# Mutating a minibinder against phosphoribosylaminoimidazole carboxylase

The target is the ATPase subunit of bacterial phosphoribosylaminoimidazole carboxylase.

Target sequence: MADITVKNLFDGIPESLAEEKIDGLLETSAFRVERIVSRGQASPPGYWYDQEEQEWVLLLSGSAGLKFFGQDALTILKPGDSLLIPAHARHRVEWTDPAQDTVWLAFFFSG

Starting binder sequence: GLEEAKRAIEALLRGPPTEEGFAEVLEMLKKLGERELRAAYELVREMLRRASPSYPVDKRHARALLVAIEMLIEELRRANQ

All structures and binding effects described here come from computation rather than measurement.

## Arg63Met

True or false: with Arg63Met, the binder no longer binds as well as its parent, the starting design? True, it is predicted to bind far less well.

Arg63, on the binder's fourth helix, lies against the target's Glu52 and forms a salt bridge with it. Methionine has no charge to offer that glutamate. The mutant cannot be placed reliably on the target, however, so the cause of the drop is uncertain. Arg63 stays.

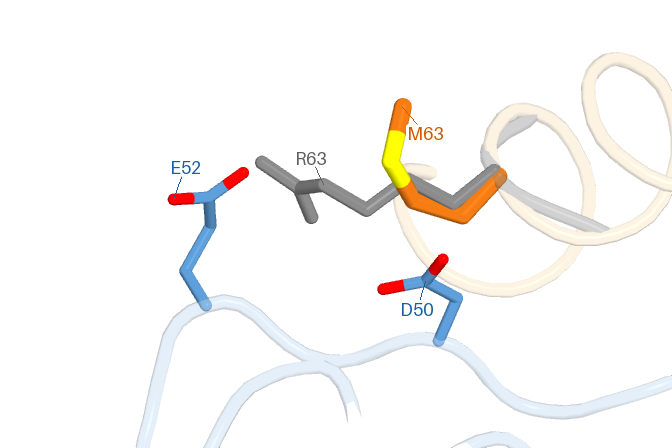
Arg63Met laid onto the parent's pose, with the old side chain gray, the new one orange, and target residues Asp50 and Glu52 blue. The close-ups each come from a single predicted structure, whose polar contacts are dashed; the text goes by what most predictions agree on, which may be fewer bonds.

## Leu26Tyr

Could Leu26Tyr give the binder a tighter hold on the target? Yes, the predicted hold is much tighter.

Leu26, on the binder's second helix, only grazes Pro45 and Gly46 in a target loop, whereas tyrosine rests against both. A broad aromatic ring probably suits the surface offered by a proline ring and the exposed backbone of glycine. The gain comes even though binder Arg63 loses its salt bridge to target Glu52, which suggests that this pairing is dispensable. The mutant becomes the parent.

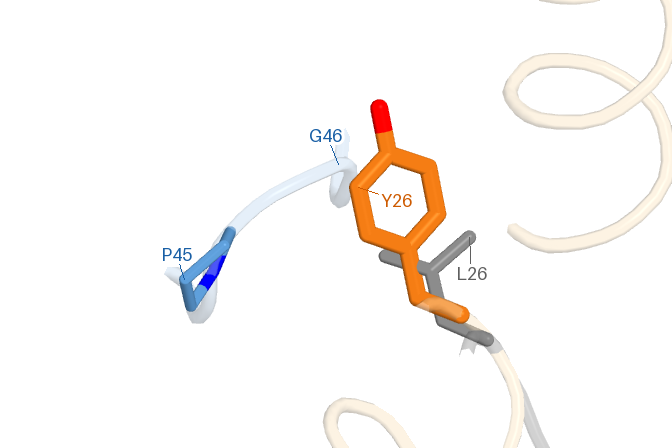
Leu26Tyr with the target's Pro45 and Gly46.

## Glu19Leu

Would Glu19Leu be a gain or a loss for binding? A large predicted gain.

The binder's Glu19, on the second helix, touches target Pro44 but sits near another negative charge, the target's own Glu19. Leucine keeps the proline contact, reaches target Tyr47 and makes a backbone hydrogen bond to the target's Glu19. Binder His61 also gains a hydrogen bond to Tyr47. Relief of repulsion and added nonpolar contact probably both contribute. Leu19 joins Tyr26 in the parent.

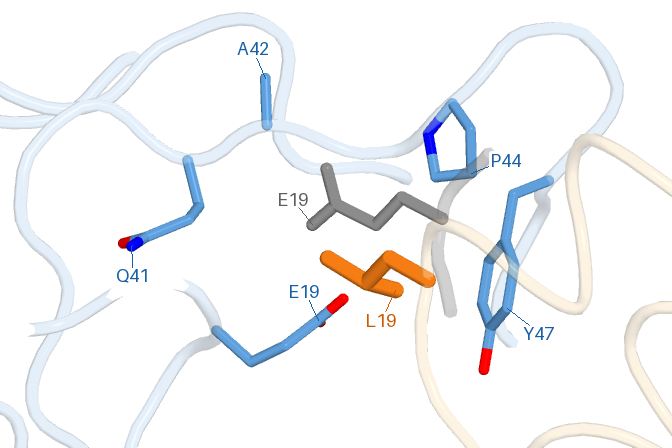
Binder mutation Glu19Leu with the target's Glu19, Gln41, Ala42, Pro44 and Tyr47.

## Ala68Thr

Does Ala68Thr weaken the interaction between binder and target? Yes, it weakens the modelled interaction.

Ala68, on the binder's fourth helix, makes only faint contact with target Gly46. Threonine adds a hydrogen bond to that glycine's backbone, but binder Phe22 loses its contact with the same residue. A larger side chain here seems to disturb the way its neighbours meet the loop, at a cost the new bond does not repay. The parent keeps alanine.

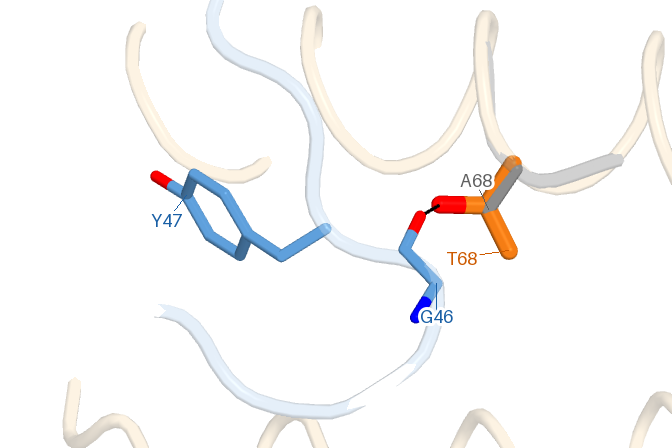
Ala68Thr with the target's Gly46 and Tyr47.

## Arg14Met

Does Arg14Met hurt or help binding to the target? Neither, according to the prediction.

Position 14 is on the binder's first helix, where neither arginine nor methionine makes a lasting contact with the target. Removing a charge away from the interface presumably leaves the binding surface as it was. The mutation is not carried forward.

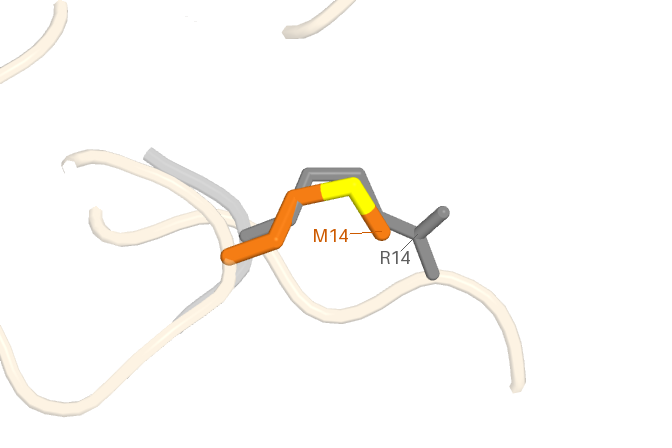
Arg14Met, with no target residue close enough to be drawn.

## Val67Arg

True or false: Val67Arg leaves the binder binding less well than the parent? True, and the predicted loss is large.

Val67, on the binder's fourth helix, nestles against the target's Trp48, Asp50 and Arg90. Arginine forms a salt bridge with Asp50, but gives up Trp48 and brings its positive charge up against Arg90. The salt bridge from binder Glu70 to Arg90 also disappears. The repulsion and the lost contacts appear to outweigh the new ion pair, and valine stays.

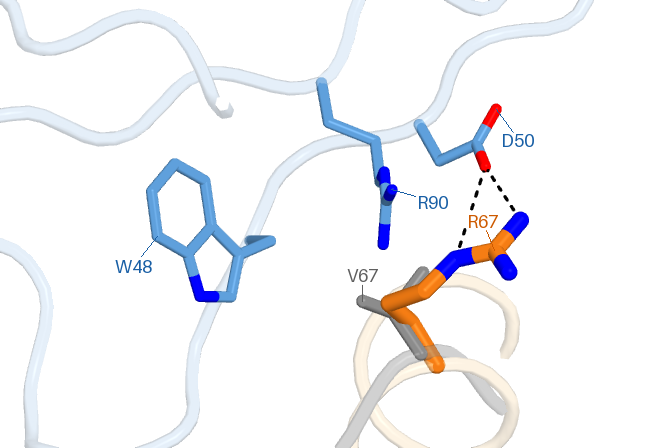
Val67Arg with the target's Trp48, Asp50 and Arg90.

## Ala64Lys

Could Ala64Lys tighten the binder's hold? No, the computed hold is far looser.

Ala64, on the binder's fourth helix, sets its methyl group against target Tyr47. The lysine mutant has no dependable bound arrangement, so its contacts cannot explain the result. One plausible reading is that the helix lies too close to the target here to admit a long side chain. The parent is unchanged.

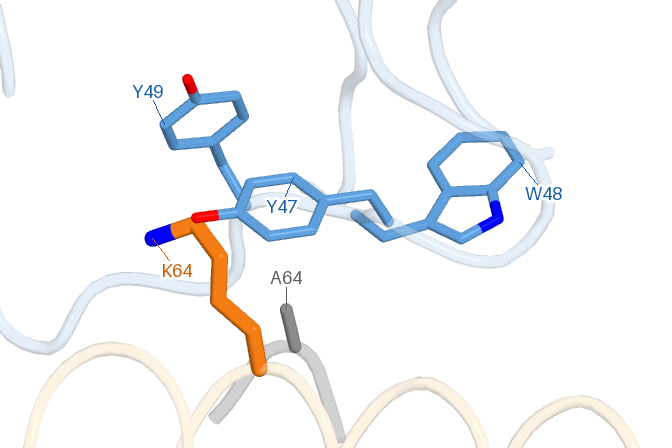
Ala64Lys with the target's Tyr47, Trp48 and Tyr49.

## Ala64Tyr

Would Ala64Tyr be a gain or a loss for binding? A large loss is predicted.

Where alanine meets only target Tyr47, tyrosine also reaches Trp48, Tyr49 and Asp50. Other contacts shift, though. Binder Arg60 trades its salt bridge with target Glu34 for one with Glu53, and the target's Glu19 loses both its contact with binder Thr18 and its backbone hydrogen bond with binder Leu19. The bulky ring probably pushes the binder out of its seat, so more local contact brings a poorer overall fit. Ala64 is retained.

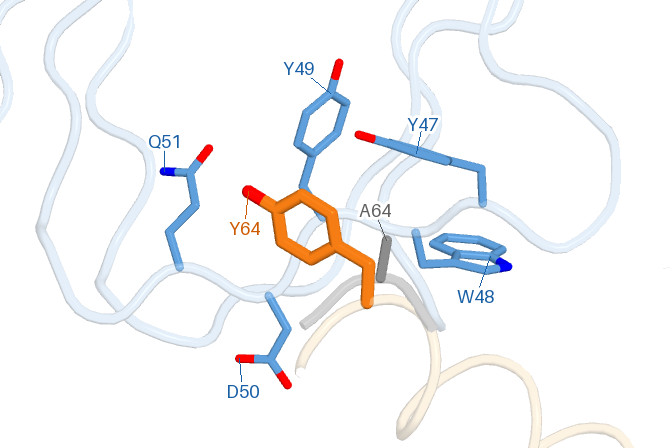
Ala64Tyr with the target's Tyr47, Trp48, Tyr49, Asp50 and Gln51.

## His61Tyr

Does His61Tyr weaken the interaction with the target? Yes, the predicted interaction is weaker.

In the parent, His61 on the fourth helix both leans on target Tyr47 and hydrogen-bonds to it. Tyrosine preserves the packing but not the bond. Its hydroxyl lies farther from the backbone than histidine's ring nitrogens do, which may put it in an unsuitable place to pair with Tyr47. Histidine stays.

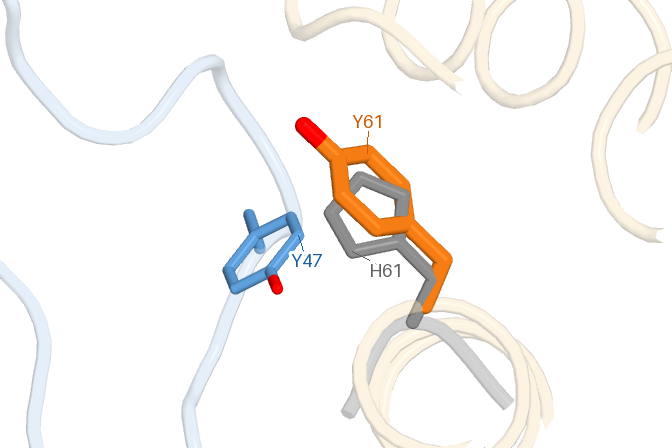
His61Tyr with the target's Tyr47.

## Glu20Lys

Does Glu20Lys hurt or help binding? It is predicted to help.

Glu20, on the binder's second helix, makes a backbone hydrogen bond to the target's Glu19, but also puts a negative charge beside it. Lysine loses the bond and only brushes that residue. Since no salt bridge appears, the benefit probably comes from ending the repulsion, perhaps with some attraction at longer range. Lys20 is carried forward with Leu19 and Tyr26.

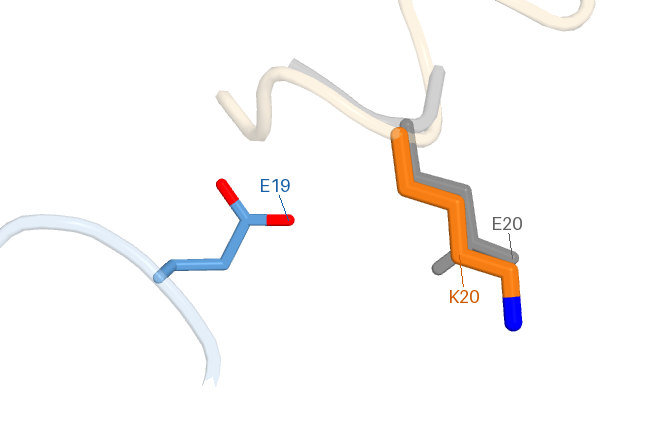
Glu20Lys with the target's Glu19.

## Glu24Ile

True or false: with Glu24Ile, the binder no longer binds as well as the parent? False, it is expected to bind about as well.

Position 24 shares the binder's second helix with several interface residues, but neither glutamate nor isoleucine keeps up any contact with the target. A nonpolar side chain presumably gains little when it has no target surface to cover. The parent keeps Glu24.

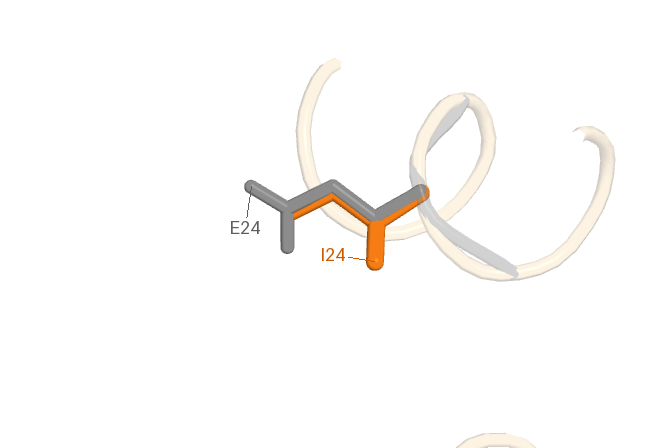
Glu24Ile, with no target residue near enough to be shown.

## Met71His

Could Met71His give the binder a firmer hold? No, the modelled hold stays similar.

Met71, on the binder's fourth helix, lies against the target's aromatic Trp48 and Phe69. Histidine maintains both contacts and adds a hydrogen bond to target Arg90. The cost of taking a polar ring out of water may cancel what that bond provides. The mutation is not adopted.

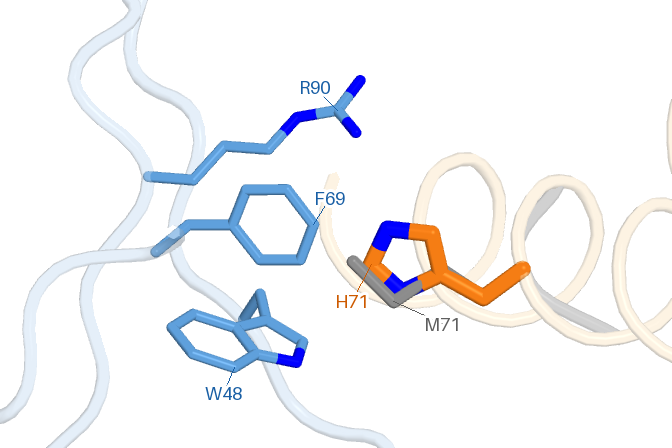
Met71His with the target's Trp48, Phe69 and Arg90.

## Tyr26Gln

Would Tyr26Gln be a gain or a loss for binding? A predicted loss.

The binder's Tyr26 covers target Pro45 and Gly46, which glutamine hardly reaches. Binder Phe22 also comes away from target Pro44 and Gly46, although binder Arg63 regains contact with target Glu52. Leucine and glutamine differ in polarity yet both fall short of tyrosine, which points to the broad ring as the useful feature. Tyr26 stays.

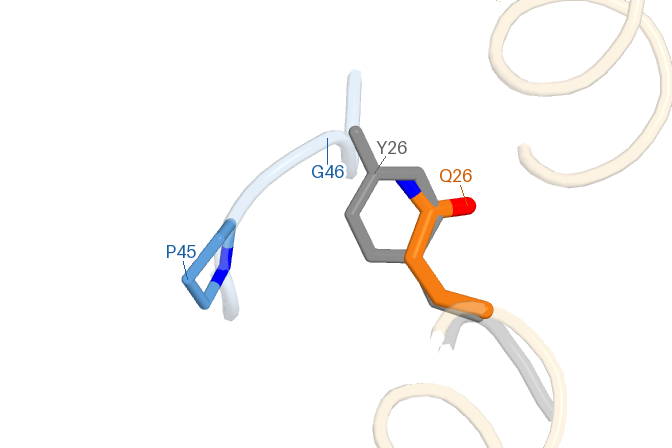
Tyr26Gln with the target's Pro45 and Gly46.

## Glu70Tyr

Does Glu70Tyr weaken the interaction between the two proteins? Yes, it weakens the computed interaction.

Glu70, on the binder's fourth helix, forms a salt bridge with target Arg90. Tyrosine can in principle stack against an arginine, but here it finds no stable partner on the target. Losing the charge pair with nothing in return is the likely cause. Glutamate is retained.

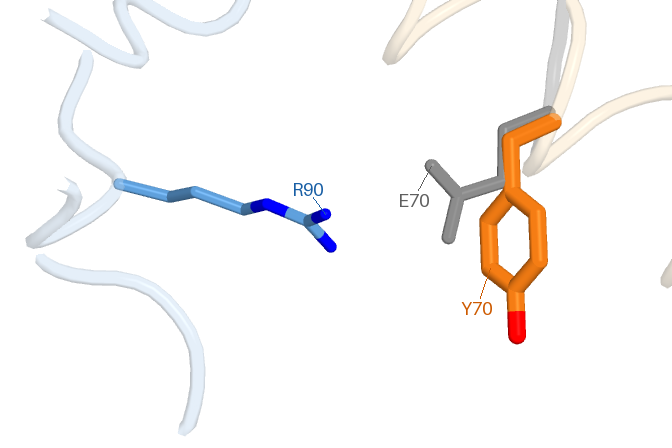
Glu70Tyr with the target's Arg90.

## Ala68Leu

Does Ala68Leu hurt or help binding? It hurts predicted binding severely.

Leucine presses on target Gly46, which alanine only skims, and binder Arg63 picks up contact with target Glu52. However, binder Tyr26 loses its own contact with Gly46. Threonine at position 68 similarly cost binder Phe22 that contact, so both mutants suggest that extra bulk here crowds the loop away from the aromatic residues of the second helix. Ala68 stays.

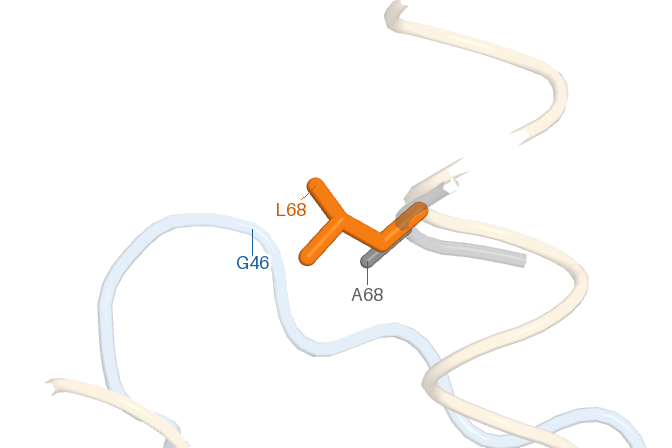
Ala68Leu with the target's Gly46.

## Val67Ser

True or false: with Val67Ser, the binder falls short of the parent's binding? True, it is predicted to bind less well.

Serine hydrogen-bonds to the target's Asp50 and Arg90, but gives up valine's packing against those residues and Trp48. Binder Phe22 also loses touch with target Pro44. As with arginine at this position, new polar contacts seem a poor exchange for a compact nonpolar fit. Valine is kept.

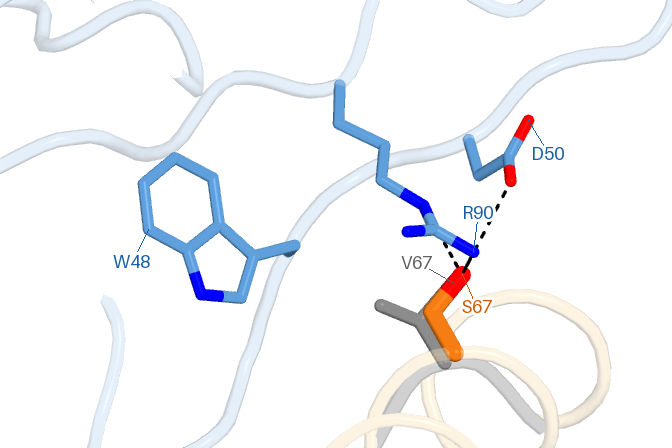
Val67Ser with the target's Trp48, Asp50 and Arg90.

## The best design and what the target wants

The best design in the series combines Glu19Leu, Glu20Lys and Leu26Tyr. It is predicted to bind far better than the starting design, and its interface is modelled with confidence.

Final binder sequence: GLEEAKRAIEALLRGPPTLKGFAEVYEMLKKLGERELRAAYELVREMLRRASPSYPVDKRHARALLVAIEMLIEELRRANQ

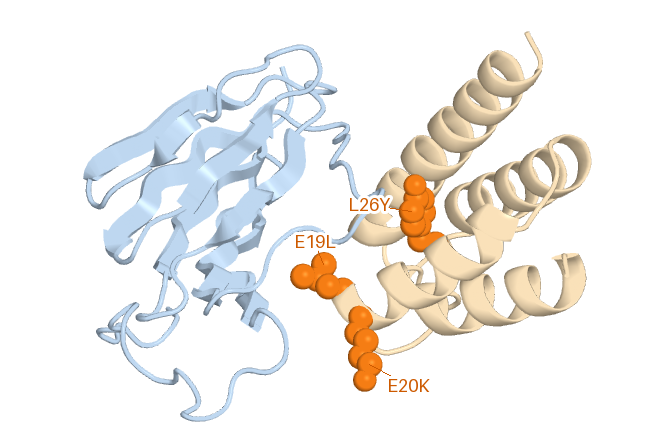
The whole final complex, with the target pale blue, the binder pale orange and the side chains that differ from the start as orange spheres.

The predictions favor a binder whose second and fourth helices fit closely around the target loop from Pro44 to Asp50. On the second helix, that means nonpolar Leu19 and aromatic Phe22 and Tyr26, with no acidic side chain at 19 or 20 to repel the target's Glu19.

On the fourth helix, they favor histidine at 61 for its hydrogen bond to target Tyr47, small alanines at 64 and 68, compact nonpolar valine at 67, and glutamate at 70 opposite target Arg90. Methionine and histidine serve about equally at 71. Binder Arg60 pairs with target Glu34, though it is never varied, and arginine is preferred to methionine at 63 for reasons the final contacts do not explain. The mutations at 14 and 24, away from the interface, make little difference.

The changes to avoid, by these predictions, are added bulk at 64 or 68, a polar or charged replacement at 67, and new hydrogen bonds or salt bridges that come at the expense of packing against the loop.